# Minibinder mutations against a bacterial cytidine deaminase

Target, bacterial cytidine deaminase: MPSPQQRSRLVEEALLARQRAYAPYSRYQVGAAVLTADGQIYVGCNVENAAYPATICAERVALTSAVANGQRDFVALAVATADGGTPCGICRQVMAELGPAMEVYLVNGQGQVVHSTTVKALLPDSFSAASLIAGTSGG

Starting minibinder, 66 residues: GKYSKEEKIRKIRGELASFEDPVQYTARYLEENKGKLSEQEIKDSVDFVEEERKKTIRRIENIIRN

Predicted starting complex, target first:
Amino acid sequence: MPSPQQRSRLVEEALLARQRAYAPYSRYQVGAAVLTADGQIYVGCNVENAAYPATICAERVALTSAVANGQRDFVALAVATADGGTPCGICRQVMAELGPAMEVYLVNGQGQVVHSTTVKALLPDSFSAASLIAGTSGG
Amino acid sequence: GKYSKEEKIRKIRGELASFEDPVQYTARYLEENKGKLSEQEIKDSVDFVEEERKKTIRRIENIIRN
């Protein structure tokens, strides 16, 4: 688990990233920050699209940016919204793929952590590589 | 002043609730890492909570004054 200082920094980075969101359609700004095992932070904000399925959430931006920078081992994710709302199902699946052991901090617009949880709690029994193997081997 | 009495009470309650989180998180961190932290890392964690307490008090004082 992150140190208190690391968590505080992660929350701050998620809040800063939230301010850069491109959300003209929903007006719902989201920021995210992921902490890697080697202590680096990668950030993201939601980027909406007029074709709504092409929207990419803040969590996915942060995680995919970290992967694009060679990171594979993730410790924690902070998600900042106006009210500390929970990630959508697509983002939960991406979190389960890349960092199933991550802690997740849900942060409101005032910087308060309103909920502390885990990827496993957010998406129990997620689709995984084991699900692919079981489906192909069982026939 | 800037705030009504009702606004001051709501803001102070919010500051007190906000401070609960770093205390609880830091307590969990120290417990889960018991025996794995240096003396300096323990001190840094306690100092972090102390700095959060000081910030909370300053914000409450500002609410009272305005």
């Amino acid at each position: 688990m992150p140190s208190p200082q690391q968590r505080s920094r992660l929350v701050e980075e998620a809040l800063l990233a939230r301010q850069r969101a491109y959300a003209p359609y929903s007006r719902y700004q989201v920021g995210a920050a992921v902490l890697t095992a080697d202590g680096q932070i990668y950030v993201g904000c939601n980027v909406e699209n007029a074709a709504y399925p092409a929207t990419i959430c803040a969590e996915r931006v942060a995680l995919t940016s970290a992967v694009a920078n060679g990171q594979r081992d993730f410790v924690a994710l902070a998600v900042a919204t106006a009210d500390g709302g929970t990630p959508c199902g697509i983002c939960r699946q991406v979190m389960a793929e890349l960092g199933p052991a991550m802690e997740v901090y849900l942060v409101n617009g005032q910087g308060q952590v309103v909920h502390s949880t885990t990827v496993k709690a957010l998406l129990p029994d997620s689709f995984s590589a084991a699900s692919l193997i079981a489906g192909t081997s069982g026939g | 002043g800037k705030y009504s009495k009702e606004e001051k009470i709501r803001k102070i309650r919010g500051e007190l609730a906000s401070f609960e989180d770093p205390v609880q998180y830091t307590a969990r961190y120290l417990e889960e890492n018991k025996g794995k932290l240096s003396e300096q890392e323990i001190k840094d964690s306690v100092d972090f909570v102390e700095e959060e307490r000081k910030k909370t008090i300053r914000r409450i004082e500002n609410i009272i004054r305005n």

The target site comprises the N-terminal loop (Met1, Pro2, Ser3), the adjoining helix (Pro4, Gln5, Arg7, Ser8), strand residues Glu103 and Tyr105, and loop residues Gln112 and Val113. The binder faces it with two helices.

All structures and binding effects here are computed, not measured. Each mutant is built on and compared with the working design, the best so far.

## Asp21→Ser

Binder Asp21, in helix 1, forms a salt bridge with target Arg7. With serine here, predicted binding declines sharply. Ser21 only grazes Arg7, and new contacts from binder Gly14 and Phe19 to target residues 112–114 apparently cannot make up for the missing charge pair. Asp21 stays.

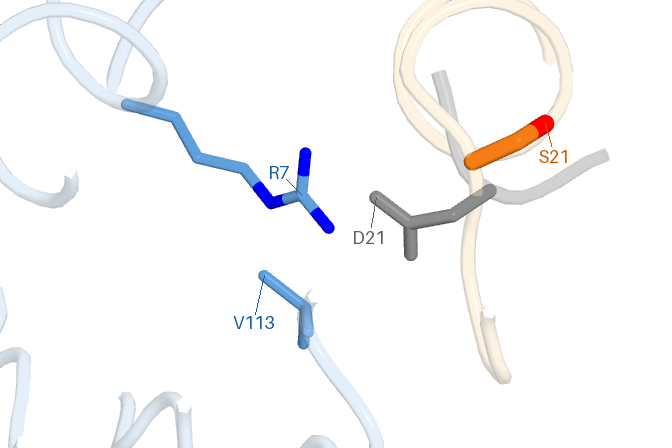
Asp21→Ser beside target Arg7 and Val113, with the old side chain gray, the new one orange and target residues blue. Each close-up shows one of several predicted models, with close polar atoms joined by dashes; only those that persist from model to model count as bonds in the text.

## Arg10→Glu/Asn62→Asp

Neither binder Arg10 (helix 1) nor Asn62 (helix 2) touches the target steadily. The computed verdict is an improvement. The new residues make no steady contact either, so contacts do not explain it. The more negative overall charge may help, but neither mutation can be credited alone. Both enter the working design.

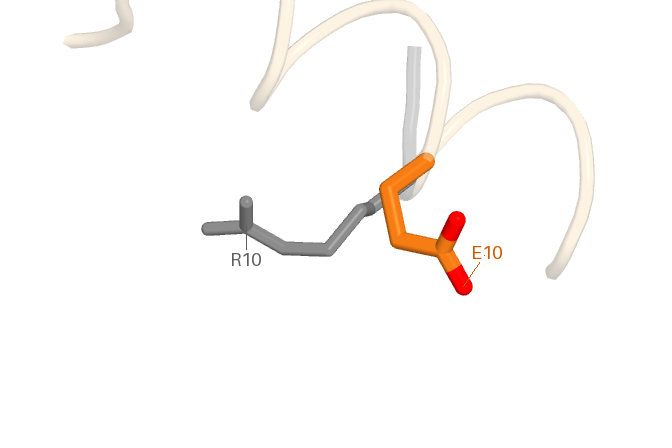
Arg10→Glu, with the old binder laid onto the new pose and no target residue near enough to draw.

## Asp21→Ser/Asp44→Gln

Binder Asp21 pairs with target Arg7, while Asp44 in helix 2 has a backbone hydrogen bond with target Gln5. This mutant is predicted to bind much less tightly. Gln44 keeps that bond, but the salt bridge goes, as does a hydrogen bond from binder Ser18 to target Gln112. Ser21 was costly alone and could account for the drop. Neither mutation is kept.

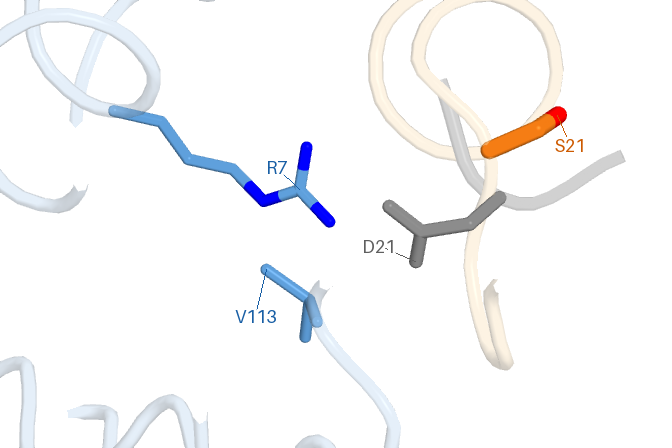
Asp21→Ser with target Arg7 and Val113.

## Asp21→Ser alongside Glu10 and Asp62

Binder Asp21, the partner of target Arg7, is now replaced alone in the updated design. The modelled consequence is a large loss. Binder Gly14, Glu15 and Ser18 rearrange their hydrogen bonds around target Gln112 and Val113, but a short, neutral serine seems a poor match for arginine's positive charge. Asp21 remains.

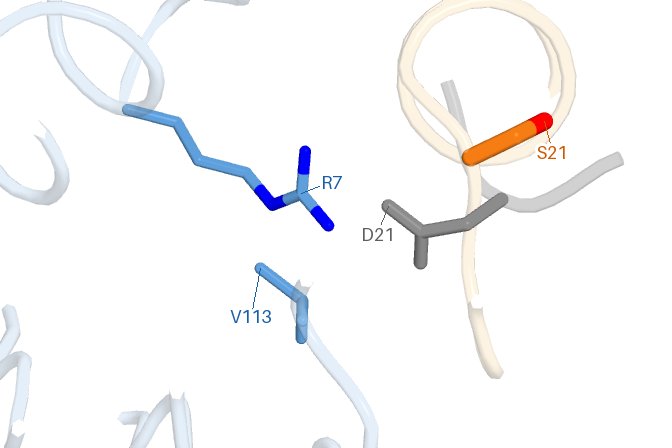
Asp21→Ser near target Arg7 and Val113.

## Tyr25→Glu/Tyr29→Asp

Binder Tyr25, in helix 1, rests against target Met1, Pro4, Arg7 and Tyr105, and hydrogen-bonds to Tyr105 and the Pro2 backbone. One turn along, binder Tyr29 covers target Met1 through Pro4. Against the working design, this mutant is predicted to be far weaker. No reliable pose emerges, probably because small acids cannot replace aromatic rings against methionine and proline. Both tyrosines stay.

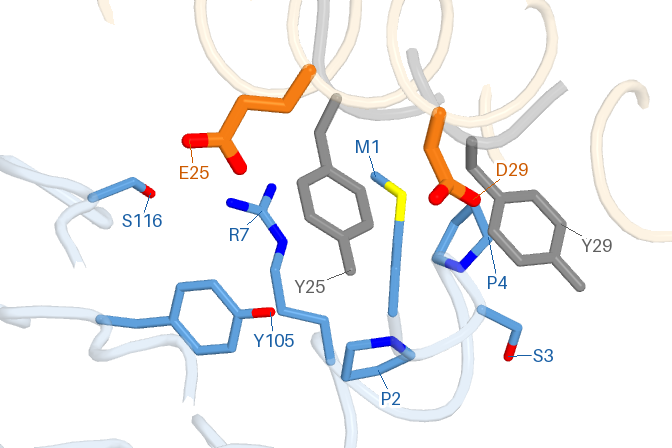
Tyr25→Glu/Tyr29→Asp laid onto the earlier pose, with target Met1 through Pro4, Arg7, Tyr105 and Ser116.

## Tyr29→Ser

Here only binder Tyr29, the ring over target Met1 through Pro4, changes. The binder is expected to grip much worse. Its placement is again uncertain. Serine adds no charge, which suggests that losing the broad ring is enough to unsettle the interface. The mutation is dropped.

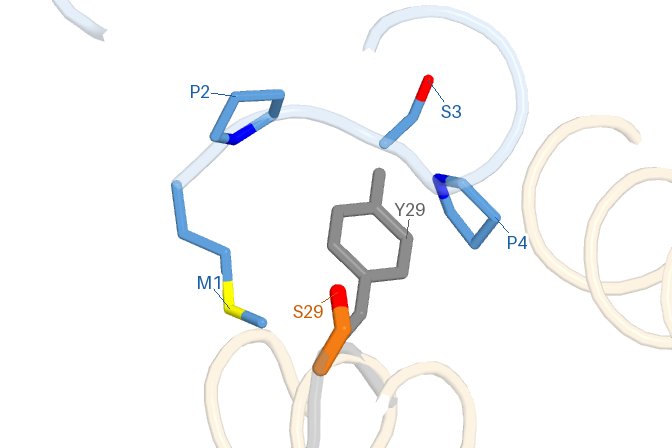
Tyr29→Ser laid onto the earlier pose, with target Met1, Pro2, Ser3 and Pro4.

## Pro22→Asp

Binder Pro22, in helix 1, only brushes target Arg7. With aspartate, predicted binding improves. Asp22 joins Asp21 in salt-bridging Arg7, while binder Ser18 loses its hydrogen bond to target Gln112. The bridge need not be the cause, since replacing proline also frees the backbone and restores an amide hydrogen. Asp22 joins the working design.

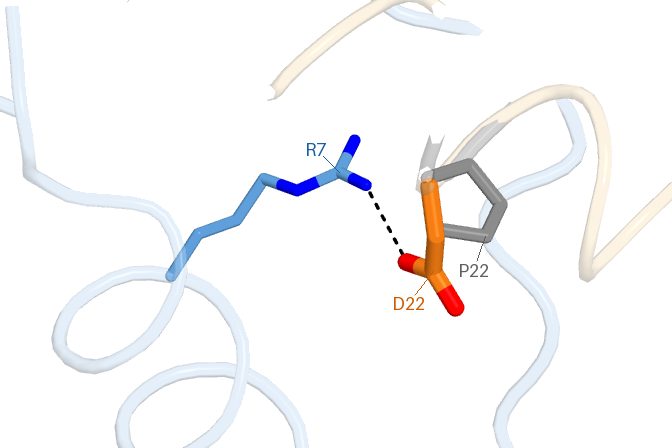
Pro22→Asp beside target Arg7.

## Tyr25→Glu/Arg28→Val

Binder Tyr25 spans the target's N-terminus, Arg7 and Tyr105. Arg28, also in helix 1, touches target Met1 and salt-bridges Glu103. The computed result is a major setback. Glu25 retains only Arg7 and Val28 only Met1, and binder Ser18 leaves target Gln112. Lost ring packing, hydrogen bonds and charge pairing may all contribute. Neither mutation is retained.

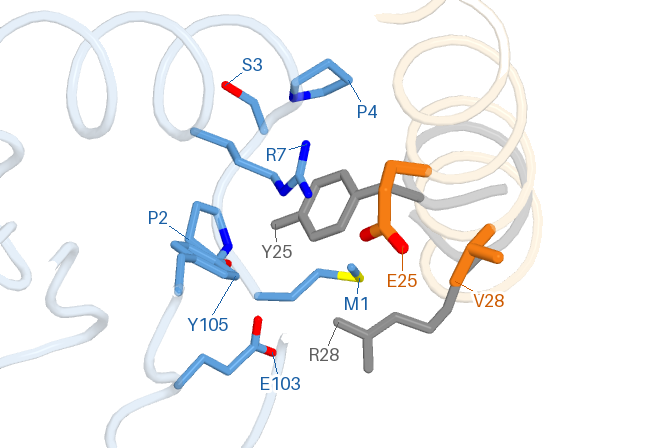
Tyr25→Glu/Arg28→Val with target Met1 through Pro4, Arg7, Glu103 and Tyr105.

## Tyr25→Trp

Binder Tyr25 combines ring packing with hydrogen bonds to target Pro2 and Tyr105. With tryptophan, the binder is predicted to hold less tightly. Trp25 preserves the packing and the Pro2 backbone bond, and also leans on Pro2, but loses the Tyr105 hydrogen bond. The decline is milder than in the Glu25 double mutants, suggesting that a ring does much of the job and tyrosine's hydroxyl refines it. Tyr25 stays.

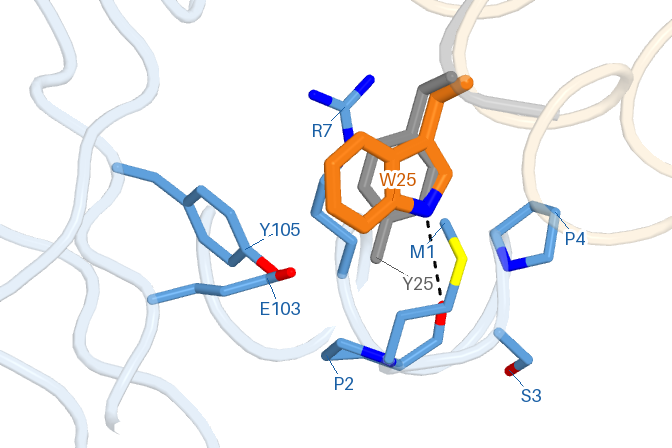
Tyr25→Trp amid target Met1 through Pro4, Arg7, Glu103 and Tyr105.

## Asp21→Leu

Binder Asp21 now shares target Arg7 with Asp22. Leucine at 21 brings a large modelled loss. It lies against target Val114 instead of pairing with Arg7. As with serine, the missing carboxylate is the likely cost, and Asp22 does not appear to cover for it. Asp21 is kept.

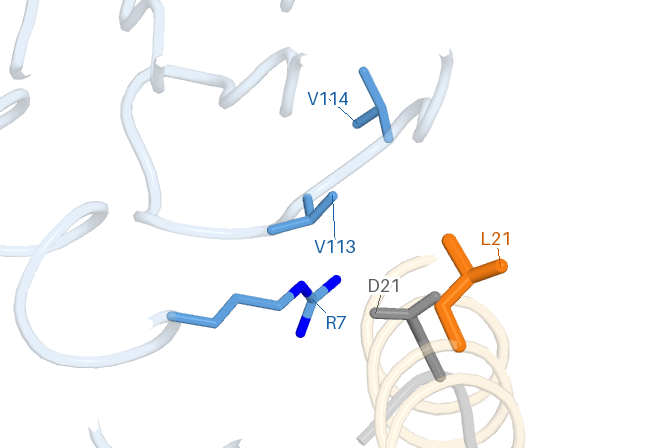
Asp21→Leu with target Arg7, Val113 and Val114.

## Thr26→Tyr/Glu32→Trp

In binder helix 1, Thr26 contacts target Pro4 and Glu32 contacts Met1. This mutant is computed to be much the weaker binder. Both new rings keep those partners, and binder Tyr25 gains contact with target Pro2, so contacts leave the drop unexplained. Neither mutation goes forward.

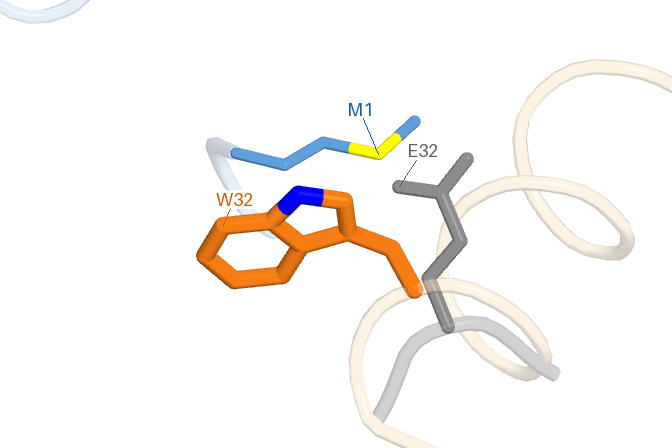
Glu32→Trp beside target Met1.

## Arg28→Asn/Phe48→Leu

Binder Arg28 reaches target Met1 and Glu103, while Phe48 in helix 2 lies across target Pro4, Gln5 and Ser8. The predicted grip is far worse. Asn28 loses the salt bridge and scarcely meets Met1, and Leu48 no longer reaches Ser8. Both side chains may be too short, though their effects cannot be separated. The working design stands.

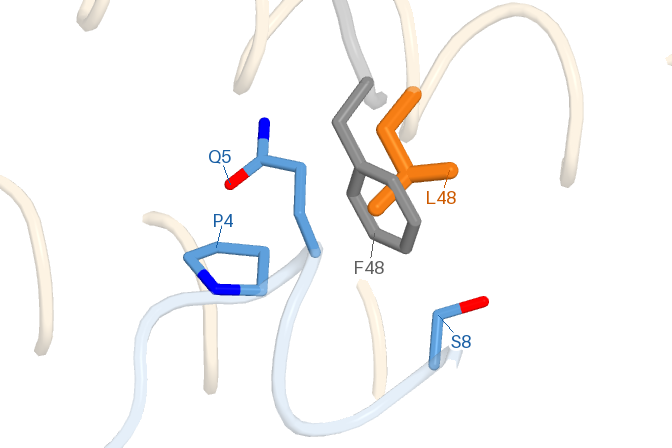
Phe48→Leu against target Pro4, Gln5 and Ser8.

## Glu32→Pro

Binder Glu32 sits against target Met1. With proline, computed binding declines steeply. Pro32 has no steady target contact, and binder Arg28 loses its bridge to target Glu103. Proline cannot donate a helical backbone hydrogen bond, so it plausibly distorts this stretch. Glu32 stays.

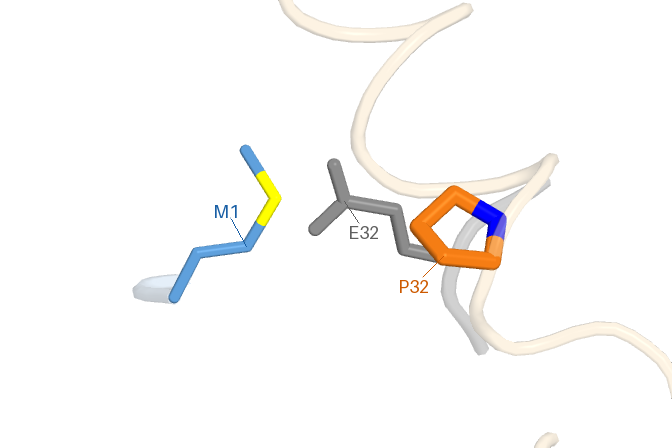
Glu32→Pro near target Met1.

## Asp22→Thr

Binder Asp22 salt-bridges target Arg7. In the model, threonine is a roughly neutral change. Thr22 hardly touches Arg7, so this bridge appears dispensable, and the earlier gain may owe more to removing proline. With no clear advantage for threonine, Asp22 remains.

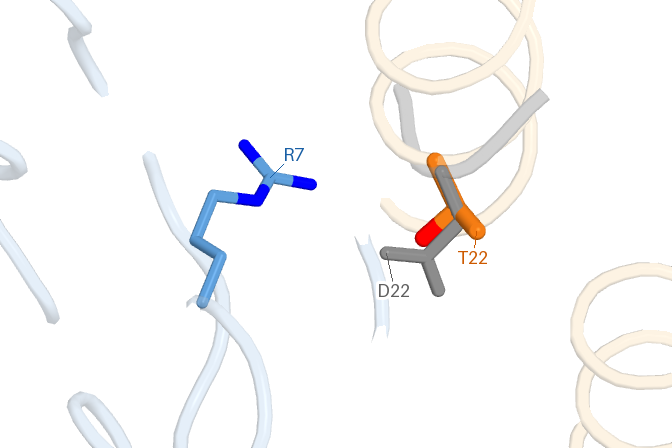
Asp22→Thr beside target Arg7.

## Glu15→Arg/Phe48→Met

Binder Glu15, in helix 1, skims target Gln112, and Phe48 covers target Pro4, Gln5 and Ser8. This mutant is expected to bind far less tightly. Arg15 only grazes target Gln110 and Gln112, while Met48, like leucine, misses Ser8. The lost ring may be responsible, but so may the charge reversal. Both mutations are dropped.

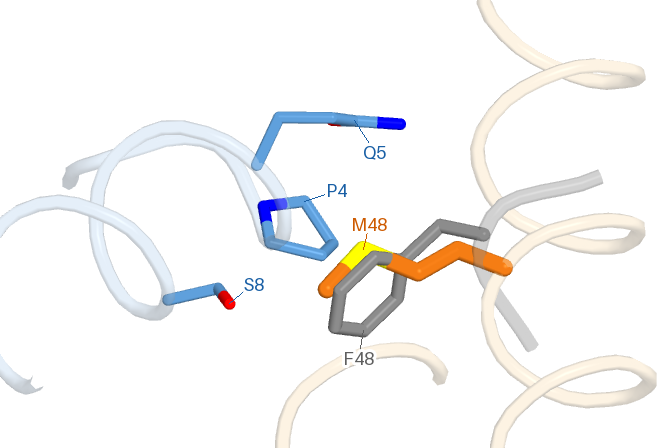
Phe48→Met with target Pro4, Gln5 and Ser8.

## Asp22→Trp/Phe48→Ser

Binder Asp22 and Phe48 both face the target's N-terminal helix, at Arg7 and at Pro4, Gln5 and Ser8 respectively. The prediction is a large loss. Trp22 trades the salt bridge for packing against Pro4, Arg7 and Ser8, binder Ser45 gains Pro4, and Ser48 loses Ser8. Since position 22 tolerates threonine, the missing phenylalanine is a likely cause, though tryptophan's bulk may also cost. Neither mutation is adopted.

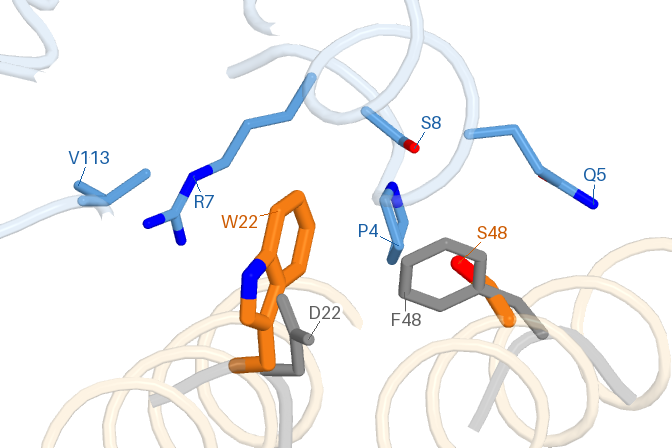
Asp22→Trp/Phe48→Ser with target Pro4, Gln5, Arg7, Ser8 and Val113.

## The final design and what the target wants

The best design carries Arg10→Glu/Pro22→Asp/Asn62→Asp. It is predicted to bind far better than the start, with a confidently modelled interface.

Final sequence: GKYSKEEKIEKIRGELASFEDDVQYTARYLEENKGKLSEQEIKDSVDFVEEERKKTIRRIEDIIRN

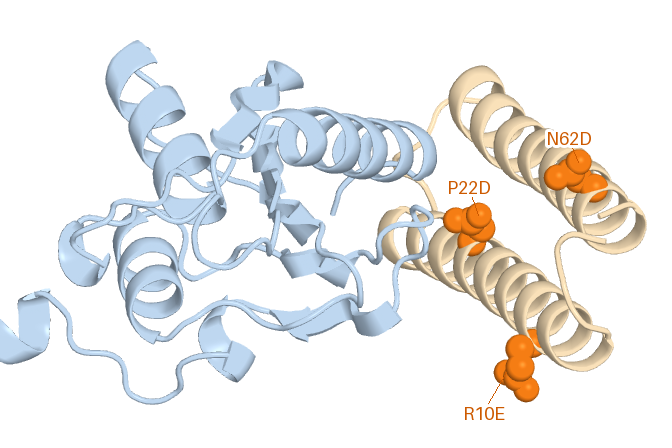
The final complex, with the target pale blue, the binder pale orange and the changed side chains as orange spheres.

The predictions favor aromatic cover for the target's N-terminus. Binder Tyr29 lies over target Met1 through Pro4, and Tyr25 adds hydrogen bonds, including one to target Tyr105 that tryptophan lacks. Binder Phe48 also appears worth keeping against target Pro4, Gln5 and Ser8, although it is only ever changed in pairs.

They also favor an acid at binder position 21 facing target Arg7 and, less certainly, arginine at 28 facing target Glu103. Position 22 accepts aspartate or threonine. Away from the interface, Glu10 and Asp62 are favored together, for unclear reasons.

The predictions argue against neutral residues at binder position 21, small or acidic replacements for the tyrosines, proline at 22 or 32, and paired bulky rings at 26 and 32. Extra contacts elsewhere do not appear to repay the loss of a well-matched side chain.